# Shaping a minibinder against a SLAP domain protein

The target is a SLAP domain-containing protein from Tumebacillus, and the binder is an 82-residue helical minibinder.

Target sequence: MEENKQSFLSRLFNKQQGQQVQEATPVDESKIPTVGRTLAQTIIAFTSDQEEHFSEQEKEALRAQLLTMPKLQIGELNFLPLEAGLYQGGYYVKVFIRNGLDVQEEITLQEVPMYLLDAKNEPVAGGVFELQDFGTLRFGETRYWTFIYAQEQVYKTNADLTDFTIQIQG

Starting design: SERERVRERIIERLEEREDEIPLDSYPKMRKKVTEVIKEVLEEEGIEPEDEDFELAFAAVQQKKGRTMGDKLEEAIDTILSK

Modelled complex:
Amino acid sequence: MEENKQSFLSRLFNKQQGQQVQEATPVDESKIPTVGRTLAQTIIAFTSDQEEHFSEQEKEALRAQLLTMPKLQIGELNFLPLEAGLYQGGYYVKVFIRNGLDVQEEITLQEVPMYLLDAKNEPVAGGVFELQDFGTLRFGETRYWTFIYAQEQVYKTNADLTDFTIQIQG
Amino acid sequence: SERERVRERIIERLEEREDEIPLDSYPKMRKKVTEVIKEVLEEEGIEPEDEDFELAFAAVQQKKGRTMGDKLEEAIDTILSK
Repeated sequence: MEENKQSFLSRLFNKQQGQQVQEATPVDESKIPTVGRTLAQTIIAFTSDQEEHFSEQEKEALRAQLLTMPKLQIGELNFLPLEAGLYQGGYYVKVFIRNGLDVQEEITLQEVPMYLLDAKNEPVAGGVFELQDFGTLRFGETRYWTFIYAQEQVYKTNADLTDFTIQIQG
Repeated sequence: SERERVRERIIERLEEREDEIPLDSYPKMRKKVTEVIKEVLEEEGIEPEDEDFELAFAAVQQKKGRTMGDKLEEAIDTILSK
């Protein structure tokens, strides 16, 4: 039993003033879209958290997976669903988010209203996600992201997500 | 309960190794905390899986108005509820 009502972990994190947030730098191919607009290859820009926690093997697997995806759709953000499953009475959804906006300005995402749909195109969960620490994306960069639908966001429990889709509203 | 016992053992281990936990970088701190949790789980015969940690931290990162300490405590509870 802890003698202090505030846990050790809470005390530890209460000392994290001035935490430095560092964005991943673009890889060598960050200039590909400026050379030729028909080039289809995109690159993954991992967040600082992902850089620290993913093994090199995991990062290479994600890069390889990205190469199997359709060509970048120019003029829009591309949301590419990768995997979904049950989690803690709700669902997880893993997504590649690719910036196909052919402009020099970097983008960020703050709110993503997203439905999870089953094979019959029926919503099984829905919510508006605020993407904490998403960072910015340049044209041609891809962010790997995991969305979690909590139990209160679920319309259908224990759905079969074998042929799931996602729908962005907005 | 067994879950509560394991949770207490995790906290005790983190307290014993507090000086090994970096405080100047959340990603490094989370990585070290994760390593300690995995060690305790393996000692208890519970197989740790990287995906369980990824999903637990993703879930708590979506929550606004929570300290990182609160988020980490919730992540531990979520990992143990499996």

All structures and binding outcomes here are computational estimates, and none has been measured.

Binder helices 1 and 4 hold the target's N-terminal helix at F8, L9 and F13. Helix 2 meets target D49, E52 and H53, while helix 3 lies across a sheet surface around target Y92, K94 and I148. Each mutant is built on the current lead, initially the starting design, and compared with it. Swaps always refer to the binder.

## Helix 3 and its neighbours

What happens with R30L in helix 2 and L55E in helix 3?

Prediction: the mutant ranks far lower. R30 forms a salt bridge with target D49, and L55 rests against target Y87 and Y92. Leucine cannot pair with an acid, and glutamate probably suits the aromatic patch poorly, though no reliable pose emerges to confirm this.

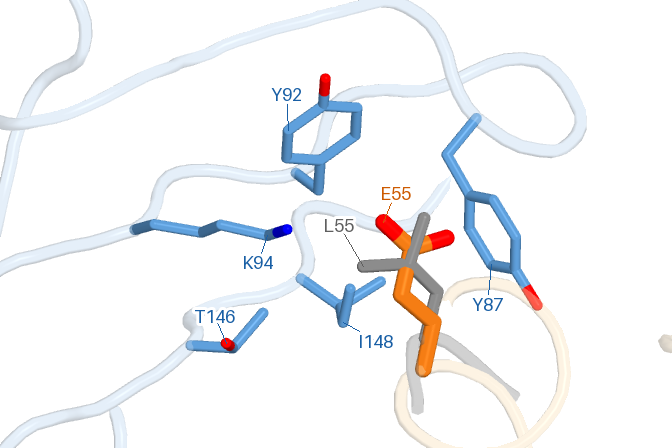
L55E near target Y87 and Y92, with the mutant laid onto the earlier pose; close-ups show old side chains in gray, new ones in orange and target residues in blue. Throughout, dashed lines are the polar contacts of just the one model drawn; the text follows the consensus of the predictions, so the two can differ.

How do K64R in a loop and M68L in helix 4 fare?

Prediction: the modelled interaction gets weaker. K64 pairs with target E130, and M68 contacts target F13. Both swaps keep the general chemistry, and the mutant's uncertain placement leaves the decline unexplained.

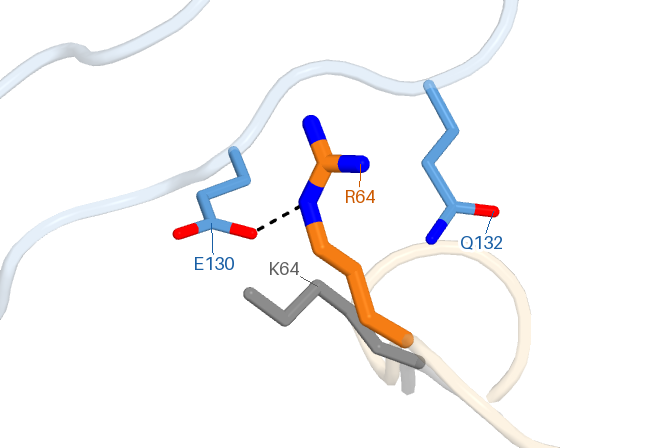
K64R beside target E130 and Q132.

What about L14Y in helix 1 with L55I?

Prediction: this is a poorer predicted binder. L14 sits against target F8 and L9, and L55 against the two tyrosines. A larger, more polar ring or isoleucine's branch near the backbone could disturb that fit, but the new contacts cannot be established.

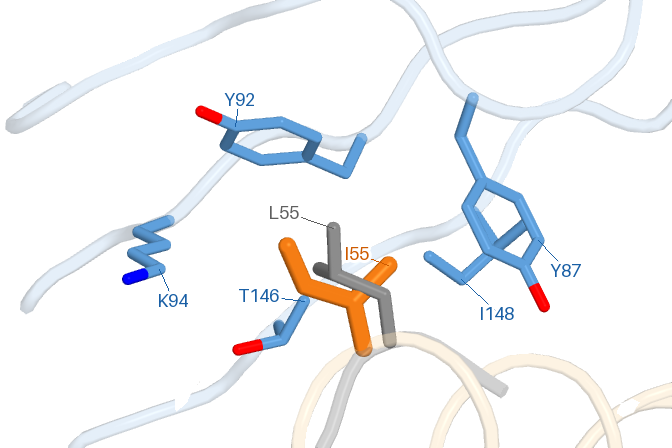
L55I near target Y87, Y92 and I148.

How does E54W in helix 3 do with the loop swap T67K?

Prediction: predicted binding is sharply reduced, and no dependable pose is found. E54 pairs with target K94 and hydrogen-bonds to target Y144 and T146, whereas T67 only grazes target N14. Putting a bulky, uncharged ring into that polar network seems the likelier cost.

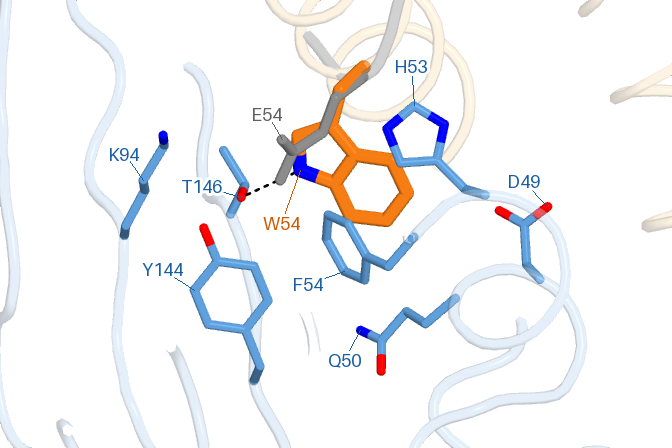
E54W among target K94, Y144 and T146.

## Helix 1 through the start of helix 2

What follows from E15M and P27R?

Prediction: the mutant ranks lower, with an unresolved pose. E15 leans on target F8, and P27 nestles against target S48, D49 and E52. Arginine might seem suited to those acids, but proline's compact, rigid ring may matter more.

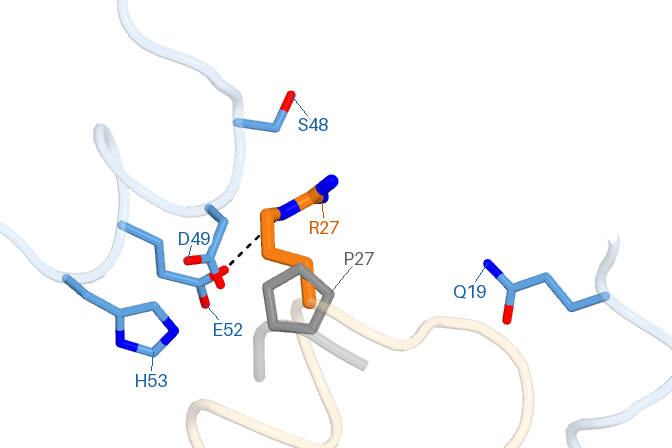
P27R near target S48, D49, E52 and H53.

And E18R in helix 1 with L23E in the following loop?

Prediction: predicted binding is improved, and the current lead now carries both swaps. E18 touched target F8, while L23 contacted target L12 and made a backbone hydrogen bond to target Q16. In this model R18 has no lasting contact, and E23 only brushes target L12 and K15, so the contacts do not explain the gain.

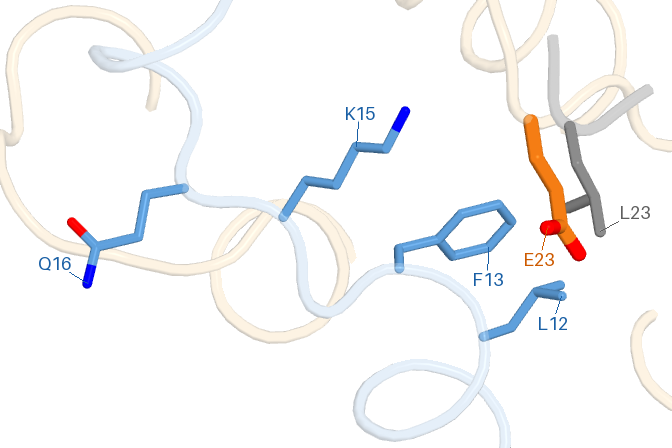
L23E near target L12, K15 and Q16.

## Helices 3 and 4

What do L55I and A59L do together?

Prediction: the modelled interaction gets much weaker. L55 covers the target tyrosines, and the small A59 sits against target I148. Leucine at 59 may hold the helix off the sheet, although no trustworthy pose is available to check.

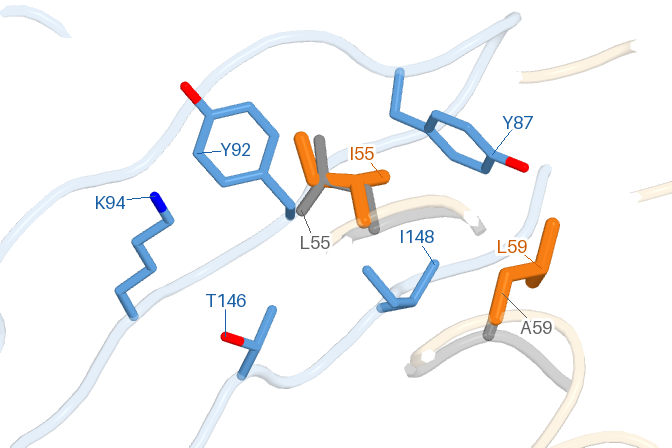
L55I and A59L facing target Y87, Y92 and I148.

What if L55I is paired with E73D in helix 4?

Prediction: the mutant ranks lower and cannot be placed reliably. E73 hydrogen-bonds to target S7 and touches target L9, which the shorter aspartate may not reach. Every mutant containing L55I has lost ground, which casts suspicion on that swap without isolating it.

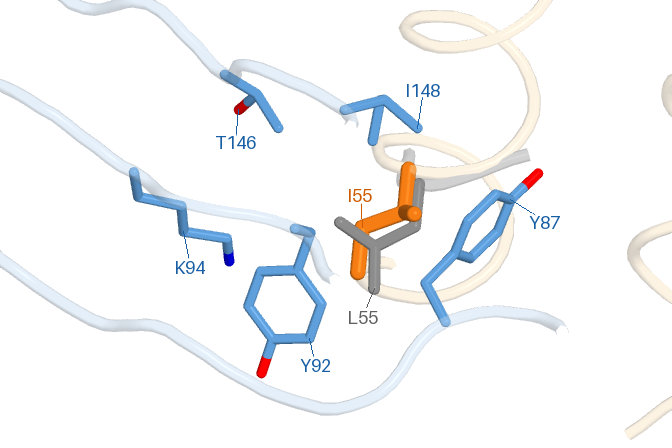
L55I beside target Y87, Y92 and K94.

How does F57H in helix 3 combine with M68L?

Prediction: this is a better predicted binder, and it becomes the current lead. F57 had no persistent contact, while H57 lightly touches target Q17 and D49. M68 by now only skimmed target F13 and K15, whereas L68 packs against target L12 and forms a backbone hydrogen bond with target K15. A better hold on this segment may outweigh lost contacts with target E130 and Q88. M68L ranked lower alongside K64R, so context evidently matters.

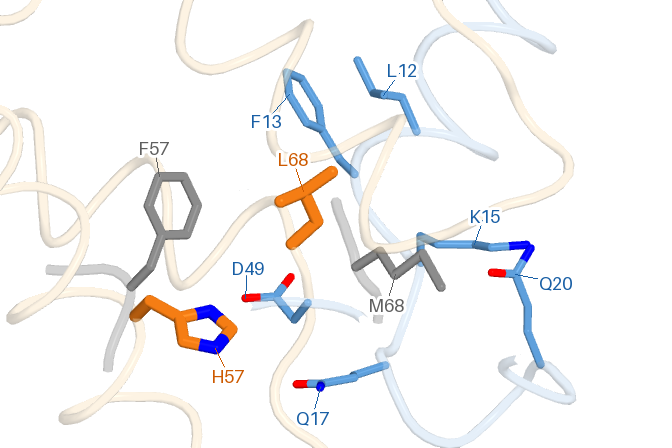
M68L and F57H with target L12, K15, Q17 and D49.

## Around the target's N-terminal region

What comes of I11V in helix 1 and M29D in helix 2?

Prediction: the mutant ranks far lower. I11 contacts target L9, and M29 contacts target L12 and K15. Neither replacement keeps a stable contact, and the pose shifts. Both swaps remove nonpolar surface, which probably loosens the grip on the target helix.

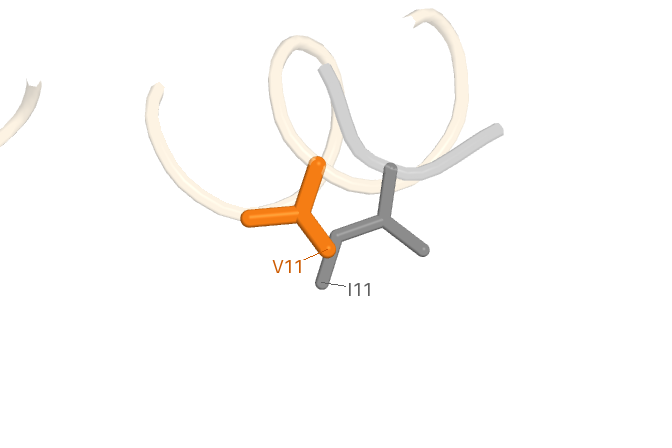
I11V, with the old binder laid onto the new pose and no target residue near enough to draw.

What about K71Y and E73D, both in helix 4?

Prediction: the modelled interaction gets stronger, and both swaps join the current lead. K71 only grazed target Q17, E73 had already lost its contacts, and neither new residue holds the target. Elsewhere, H57 gains a hydrogen bond to target D49, and Q61 settles against target W145. Any benefit therefore looks indirect.

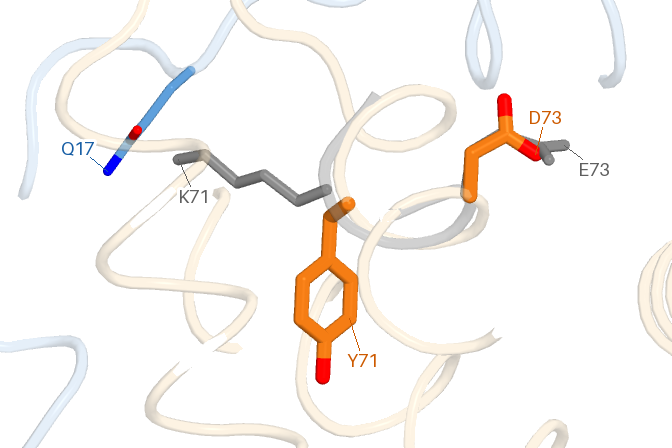
K71Y and E73D, with target Q17.

How do the larger aromatics E15F and L55W fare?

Prediction: predicted binding is reduced. F15 keeps E15's present contact with target K5 and adds target F8, and W55 still meets both target tyrosines. However, binder I21 leaves target F8, and binder E51 loses its salt bridge to target K94. The added bulk may displace useful neighbours.

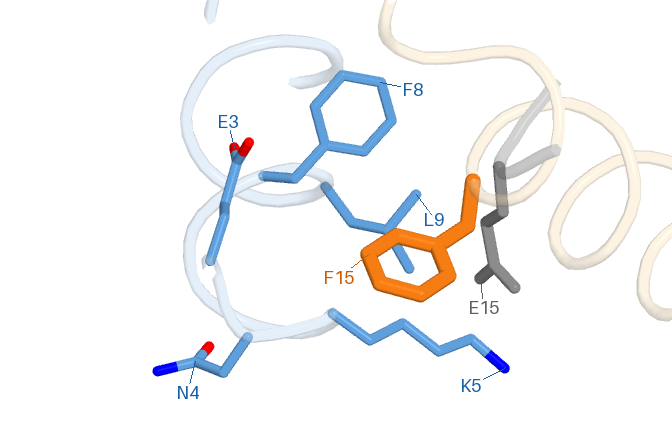
E15F near target K5, F8 and L9.

## The sheet edge and the acidic patch

What happens with Q62V in helix 3 and R66S in the next loop?

Prediction: the mutant is a poorer predicted binder. V62 still touches target F129 but loses glutamine's packing and hydrogen bond with target I148. S66 retains the backbone bond to target Q17 but gives up arginine's salt bridge with target D133. Both side chains seem too short for these partners.

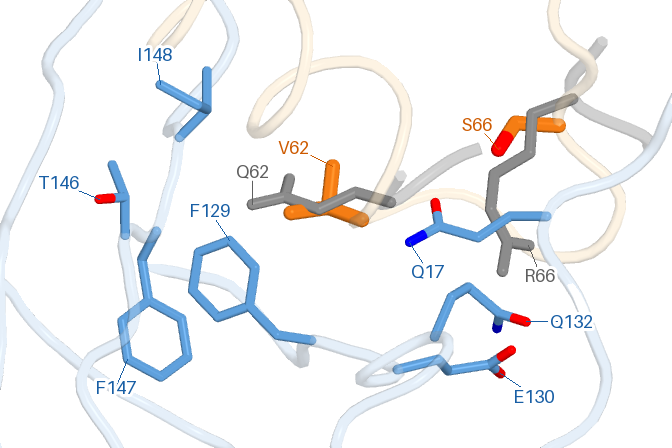
Q62V and R66S near target Q17, F129, Q132 and I148.

And K28L with A58F?

Prediction: the mutant ranks lower. L28 touches target E52 as lysine did, but without a complementary charge. A58 fits against target T146 and I148, while F58 contacts target W145 and T146 instead, perhaps because its ring cannot fit alanine's niche.

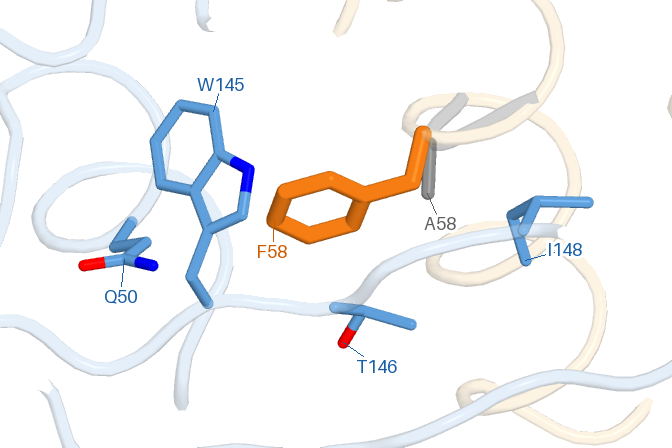
A58F beside target W145, T146 and I148.

What do P27E and K31D do in helix 2?

Prediction: the modelled interaction gets far weaker. E27 loses proline's packing and lies near target D49. D31 still contacts target H53, but faces target E52, with which lysine formed a salt bridge. Repulsion between acids is a likely cause.

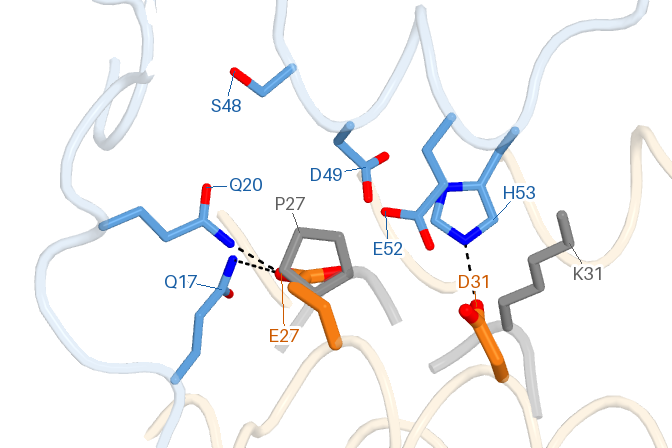
P27E and K31D facing target D49, E52 and H53.

## The whole complex

The best design carries E18R, L23E, F57H, M68L, K71Y and E73D, and ranks far higher than the start.

Final design: SERERVRERIIERLEERRDEIPEDSYPKMRKKVTEVIKEVLEEEGIEPEDEDFELAHAAVQQKKGRTLGDYLDEAIDTILSK

Its interface is confidently modelled. In this model R18 does contact target N4 and F8, and E23 forms a salt bridge with target R11.

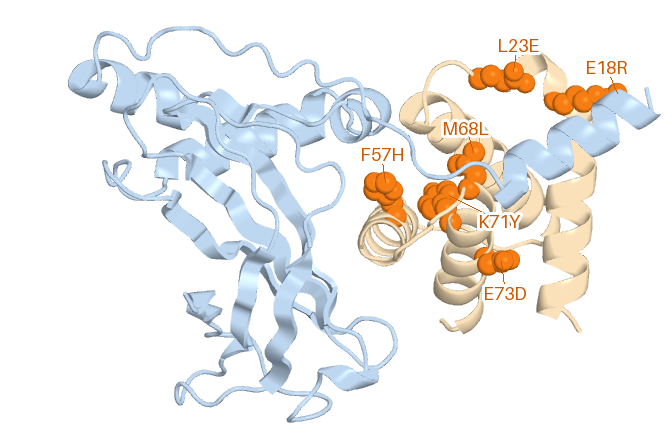
The final complex, with the target in pale blue, the binder in pale orange and side chains that differ from the start as orange spheres.

## What this target wants

Because swaps came in pairs, these preferences are inferences. The predictions favor nonpolar side chains at binder I11, L14, M29 and L68 along the target's N-terminal region. At the target's D49 and E52, they favor compact P27, positive R30 and K31, and a hydrogen-bonding H57.

On the sheet, they favor leucine at binder 55 against target Y87 and Y92, small alanines at 58 and 59 near target I148, and acidic E51 facing target K94. Binder Q62 and R66 supply long polar side chains that reach target I148 and D133.

The predictions disfavor added acids facing the target's acidic patch, extra bulk at binder 54, 55, 58 or 59, and shorter side chains where the binder holds the target's N-terminal helix or reaches for a polar partner.